The target was an RNA recognition motif (RRM) domain of mouse Msx2-interacting protein. Its binding site spanned the face of a β-sheet and the adjoining loops, and was engaged by a helical minibinder of 72 residues.

Target sequence: RHLWVGNLPENVREEKIIEHFKRYGRVESVKILPKRGSEGGVAAFVDFVDIKSAQKAHNSVNKMGDRDLRTDYNEP

Starting binder sequence: SRRRARRYLRELMRDLEQAFRDARRTGEGRMFYAFRPYIKEFAHDNPGPEFERRARRAMRRYLELRRALLAQ

Predicted structure:
Amino acid sequence: RHLWVGNLPENVREEKIIEHFKRYGRVESVKILPKRGSEGGVAAFVDFVDIKSAQKAHNSVNKMGDRDLRTDYNEP
Amino acid sequence: SRRRARRYLRELMRDLEQAFRDARRTGEGRMFYAFRPYIKEFAHDNPGPEFERRARRAMRRYLELRRALLAQ
Repeated sequence: RHLWVGNLPENVREEKIIEHFKRYGRVESVKILPKRGSEGGVAAFVDFVDIKSAQKAHNSVNKMGDRDLRTDYNEP
Repeated sequence: SRRRARRYLRELMRDLEQAFRDARRTGEGRMFYAFRPYIKEFAHDNPGPEFERRARRAMRRYLELRRALLAQ
């Protein structure tokens, strides 16, 4: 149920992430990770209540503004 | 640039090793597990035989450390 989301806008706010990912189901929590490198976006953890919601998000195209977001499952 | 990509990967691997040590010490591994998608992202952003090889090596190291972490 843990999703890693990459290529988020550098100044993204937690509320914007929640707003985007709510389309797939209930979001339990979001944590924005420290920026890596001087270029590119930031990453965050997005935790859904249901595993199926995380699967739906992972299998979908996700965009925020001009940026194509990346998604992967975060272990464990 | 390739120089910038090499520097980024060097720093990523250094931080991976530190995240492993931190996870082992504290019992909390959430940040350590983020390194798998970070390595995959690097490979996607830096195509070509040099960086594909380096990304495979990085992933192998991550899986080694993950095995050690989960074994304790």

On the target, the strands presented the aromatic W4 and F45 alongside the charged K31, R70 and D72, and a loop contributed L33 to E39. All structures and effects on binding were a prediction model's presumably reasonable guesses, and none was measured.

The first candidate carried P37G, replacing a helix 2 proline that lay against target W4 and D72. Introduced into this binder, P37G was a predicted improvement for binding and was kept. Glycine only grazed those residues, while binder Y8 gained a hydrogen bond to the target R36 backbone. Removing proline may have let the helix settle more favorably.

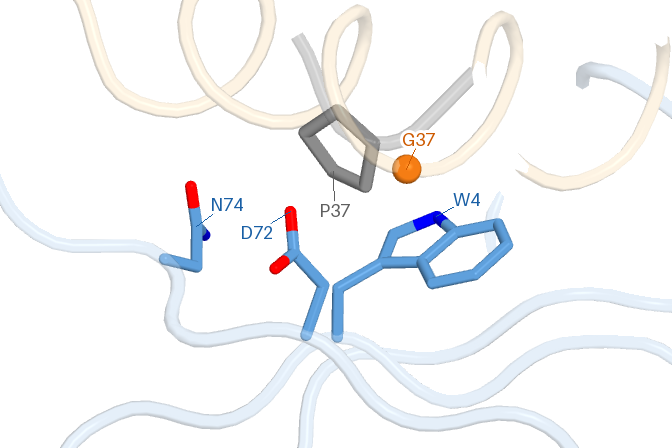
P37G is shown beside target W4, D72 and N74, with the old side chain gray, the new one orange and target residues blue. These views use one predicted model apiece and draw its polar contacts as dashes; only those that persist from model to model count as bonds in the text.

Y8H altered the helix 1 tyrosine that made this hydrogen bond and rested on target G37 and S38. Following Y8H, the binder was expected to bind far less tightly, and the mutation was dropped. Histidine merely brushed target G37, probably being too short to reach the loop backbone as tyrosine had.

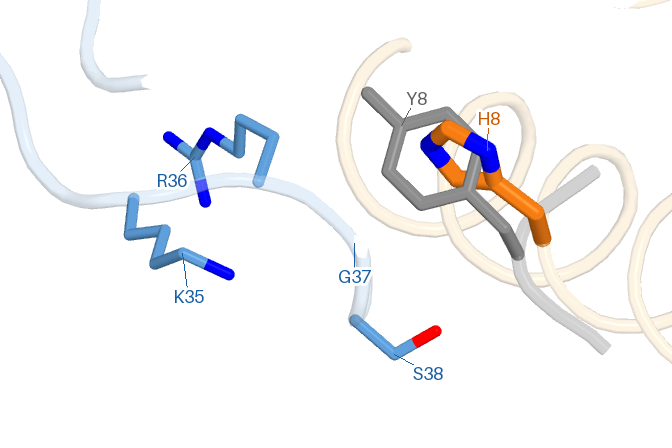
Y8H is shown with target K35, R36, G37 and S38.

Y33I replaced a helix 2 tyrosine in contact with target P76. The predicted effect was much weaker binding, so the running best stood. Isoleucine met target F45 and N74 instead, and binder Y8 lost its hold on the loop, suggesting that the branched side chain disturbed the fit well beyond its own position.

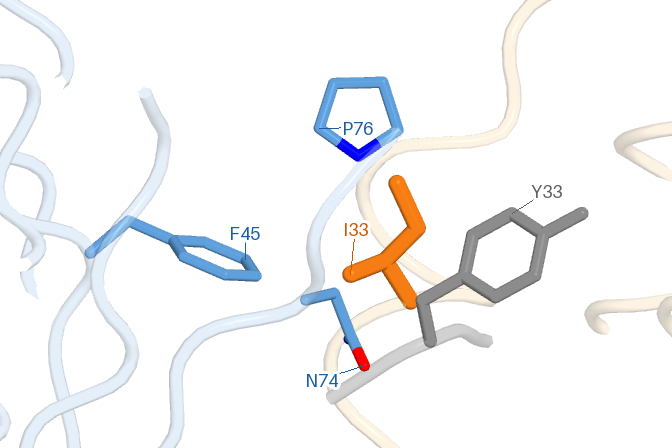
Y33I is shown with target F45, N74 and P76.

L12R+G37Y changed two lightly engaged residues: L12 in helix 1, near target K35, and G37, near target W4 and D72. The pair was a large predicted setback and was discarded. No reliable binding pose emerged. Tyrosine may have crowded the sheet, or arginine may have been repelled by target K35.

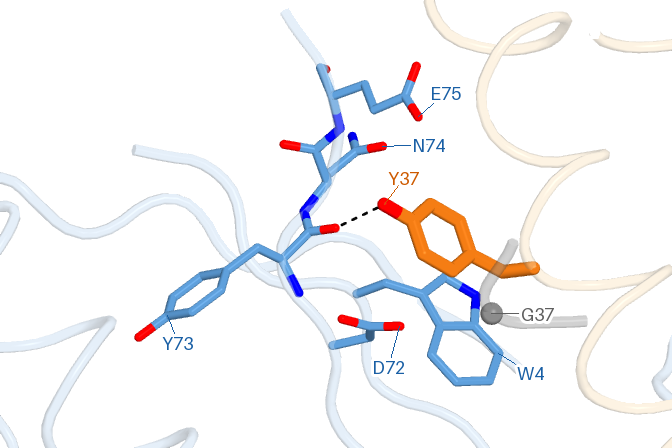
G37Y is shown with target W4 and D72 to E75.

E28D+R36K combined a binder loop position lacking stable target contacts with a helix 2 arginine paired to target D72. Following these mutations, the binder was expected to bind about as tightly as the running best, which was retained. Lysine preserved the salt bridge and hydrogen-bonded to the target Y73 backbone, so either positive side chain seemed adequate.

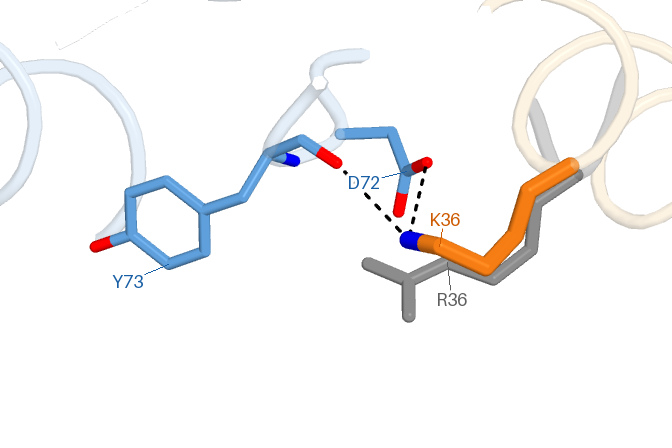
Binder R36K is shown with target D72 and Y73.

In E41N+R66K, the helix 2 glutamate had touched target W4, formed a salt bridge with R70 and bonded to the N7 backbone, whereas the helix 3 arginine had no consistent partner. The modelled effect was stronger binding, and both mutations were carried forward. N41 stayed against target W4 and hydrogen-bonded to R70, K66 reached target P76, and binder D45 and N46 engaged the loop around target S38. A shorter polar residue at 41 may have let the loop approach, although neither mutation was tested alone.

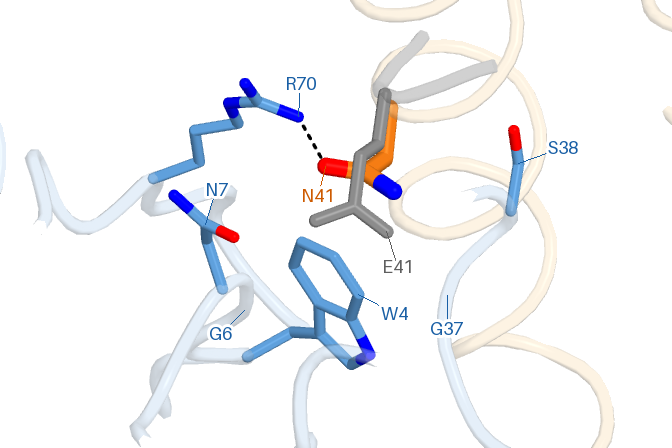
E41N is shown with target W4, N7, S38 and R70.

R30E+H44R changed two helix 2 residues: R30 had contacted target H2 and F45 and paired with D47, while H44 had hydrogen-bonded to target R70. Introduced together, they were a major computed setback and were not kept. The binder shifted, E30 paired with target K31, and Y8 lost its loop contacts. R44 lay close to target R70, making charge repulsion one plausible cause.

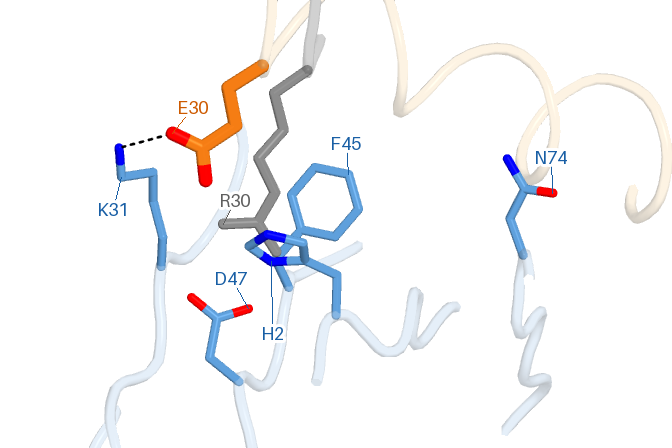
R30E is shown with target H2, K31, F45 and D47.

Y33F+F42L removed the hydroxyl from a tyrosine lying on target E75 and P76, and the ring from a helix 2 residue that skimmed target S38. Following this change, the binder was predicted to bind far less tightly, leaving the running best in place. F33 kept only target P76, L42 made no lasting contact, and binder D45 and N46 lost their hydrogen bonds to the loop. Either mutation could have loosened the fit.

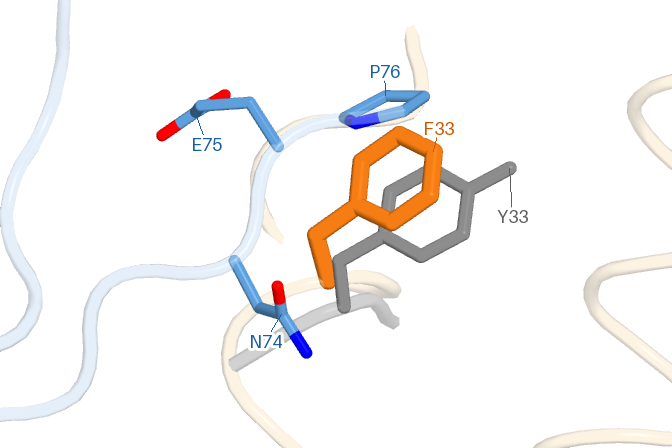
Y33F is shown with target N74, E75 and P76.

A34W+N41M enlarged the helix 2 alanine seated on target F45 and replaced the asparagine beside target W4 and R70. The expected effect was much weaker binding, and the pair was set aside. In a shifted pose, W34 met target K31, L33 and P34, while M41 moved to target R36, G37, V42 and A43. The added bulk probably kept the helix from its former seat on the sheet.

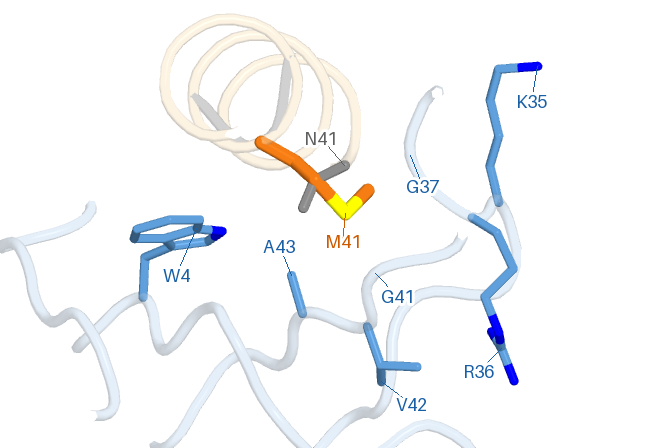
N41M is shown with target W4, R36, G37, V42 and A43, the old binder overlaid on the new pose.

F35E placed an acid where a helix 2 phenylalanine had leaned on target K35. In this binder, it was a predicted setback and was rejected. Glutamate formed a salt bridge with that lysine, but binder L12 lost contact with it. An exposed ion pair apparently did not repay the loss of nonpolar packing along the lysine side chain.

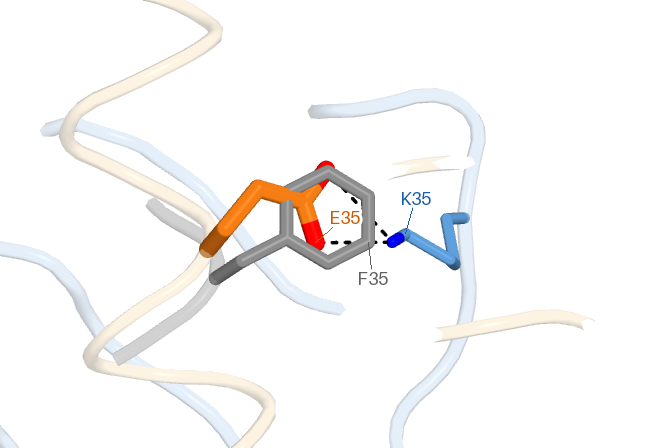
F35E is shown with target K35.

Y8A truncated the tyrosine that bonded to the target R36 backbone and covered target G37 and S38. Following Y8A, the binder was expected to bind much less tightly, so tyrosine stayed. Alanine made no stable contact and the pose moved, consistent with Y8 anchoring helix 1 to the loop.

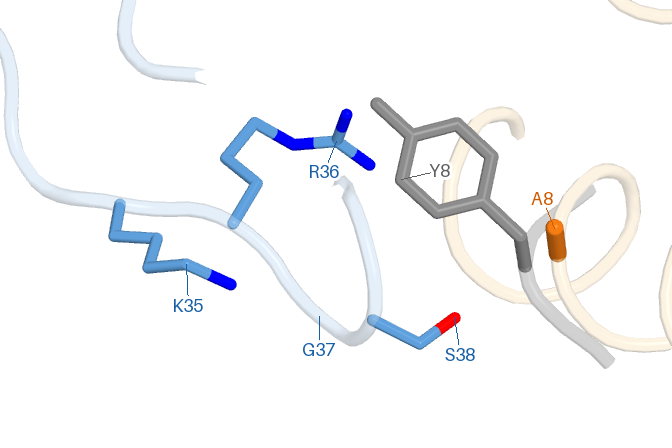
Y8A is shown with target K35 to S38.

R4N+F42N replaced residues in helices 1 and 2 that made glancing contact with target E39 and S38, respectively. The computed effect was far weaker binding, and neither was retained. N4 had no steady partner, N42 grazed target R36 and S38, and binder D15 and F35 switched from target K35 to R36. This suggested a rearranged grip on the loop, without showing which mutation caused it.

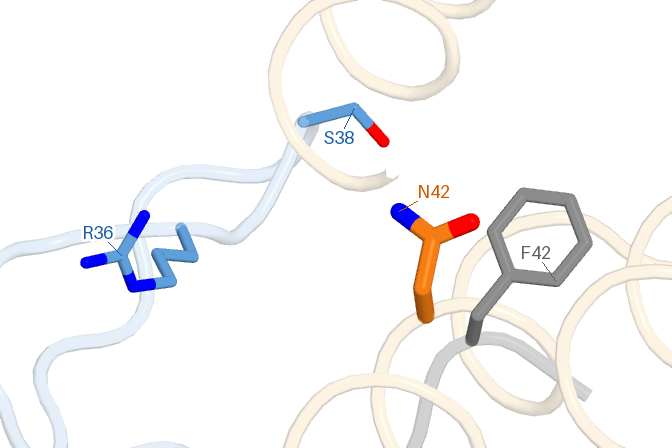
F42N is shown with target R36 and S38.

K40H exchanged a helix 2 lysine that formed a salt bridge with target D72. Introduced into this binder, it was a roughly neutral change for predicted binding and was not adopted. Histidine lay against the same aspartate and hydrogen-bonded to it, perhaps compensating for the lost ion pair.

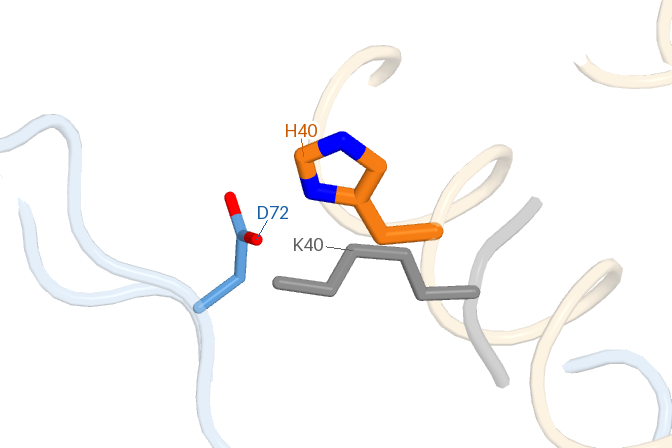
K40H is shown with target D72.

F42G removed the side chain that lightly touched target S38. Following F42G, the binder was predicted to bind far less tightly, and the running best was unchanged. Glycine had no stable target contact, and binder Y8 lost its bond to the target R36 backbone. The ring's slight direct contact did not explain so large an effect; it may have supported neighboring residues, and glycine may also have destabilized the helix.

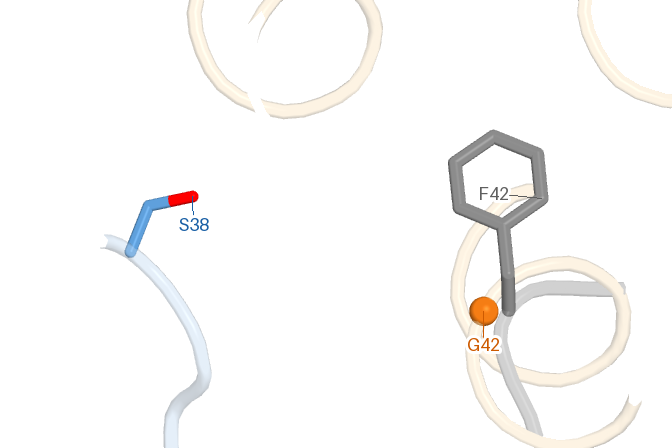
F42G is shown with target S38.

Y8F+R36K altered the tyrosine bonded to the target R36 backbone and the binder arginine that engaged target D72 and Y73. The predicted effect was weaker binding, and the pair was dropped. Lysine kept both partners, while F8 lay on target K35, G37 and S38 without the hydrogen bond. Since R36K had appeared tolerable earlier, the missing hydroxyl was the more probable cause.

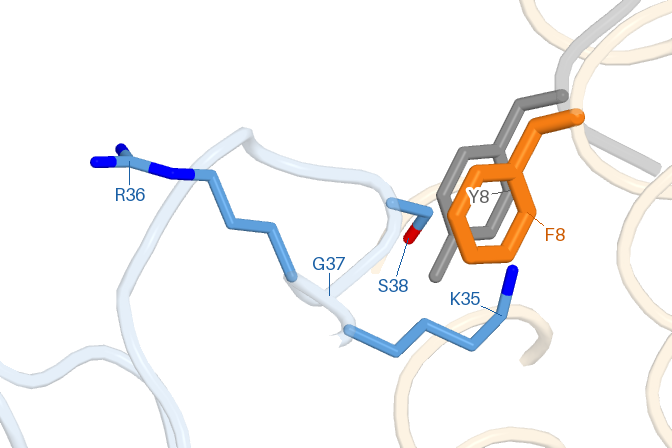
Y8F is shown with target K35, R36, G37 and S38.

R30Y+D45N replaced the arginine beside target H2, F45 and D47, and a helix 2 aspartate that paired with target R70 but also sat against S38 and the like-charged E39. Introduced together, they were a predicted improvement and were kept. Y30 rested on target K31 and L33, and N45 hydrogen-bonded to target S38 and E39. New aromatic packing, relief of repulsion, or both may have outweighed the lost salt bridges.

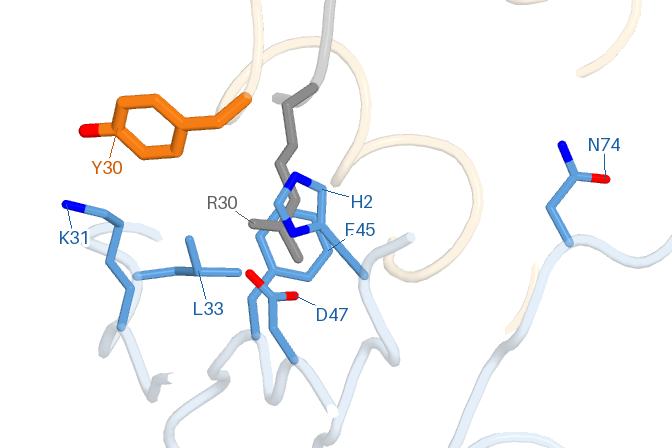
R30Y is shown with target H2, K31, L33, F45 and D47.

The best design overall therefore carried R30Y+P37G+E41N+D45N+R66K. Its interface was modelled with confidence, and its predicted binding was far better than that of the starting binder.

Final binder sequence: SRRRARRYLRELMRDLEQAFRDARRTGEGYMFYAFRGYIKNFAHNNPGPEFERRARRAMRRYLELKRALLAQ

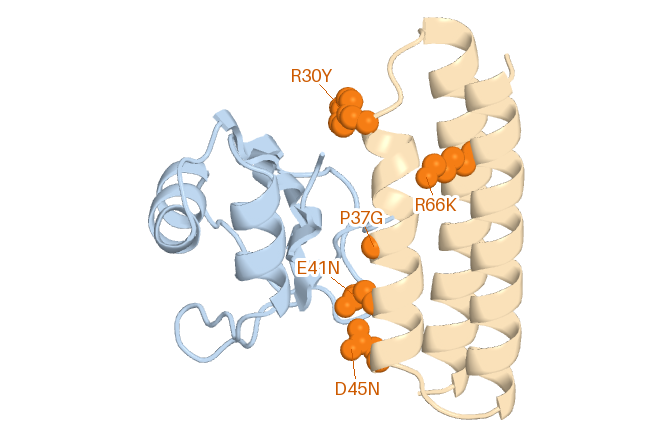
The final complex is shown with the target pale blue, the binder pale orange and side chains that differ from the start as orange spheres.

Taken together, the predictions favored a binder whose helix 2 presented compact residues to the sheet: A34 on target F45, glycine rather than proline at 37, and N41 against target W4 and R70. Binder Y38, never varied, bridged the sheet and the loop. At the loop, they favored a tyrosine at 8 for both its ring and its hydroxyl, and phenylalanines at 35 and 42 beside target K35 and S38. Tyrosine also remained preferred at 33, although the final contacts did not explain why.

Around this core, the favored design placed neutral hydrogen-bonding residues at 41, 44 and 45 near target R70 and E39, an aromatic residue at 30 against target K31 and L33, and a positive residue at 36 facing target D72, with lysine or histidine serving at 40. The predictions disfavored shrinking binder positions 8 or 42 and trading the ring at 35 for an acid. On the less certain evidence of paired mutations, they also disfavored bulky residues at 34, 37 and 41, and a positive charge beside target R70.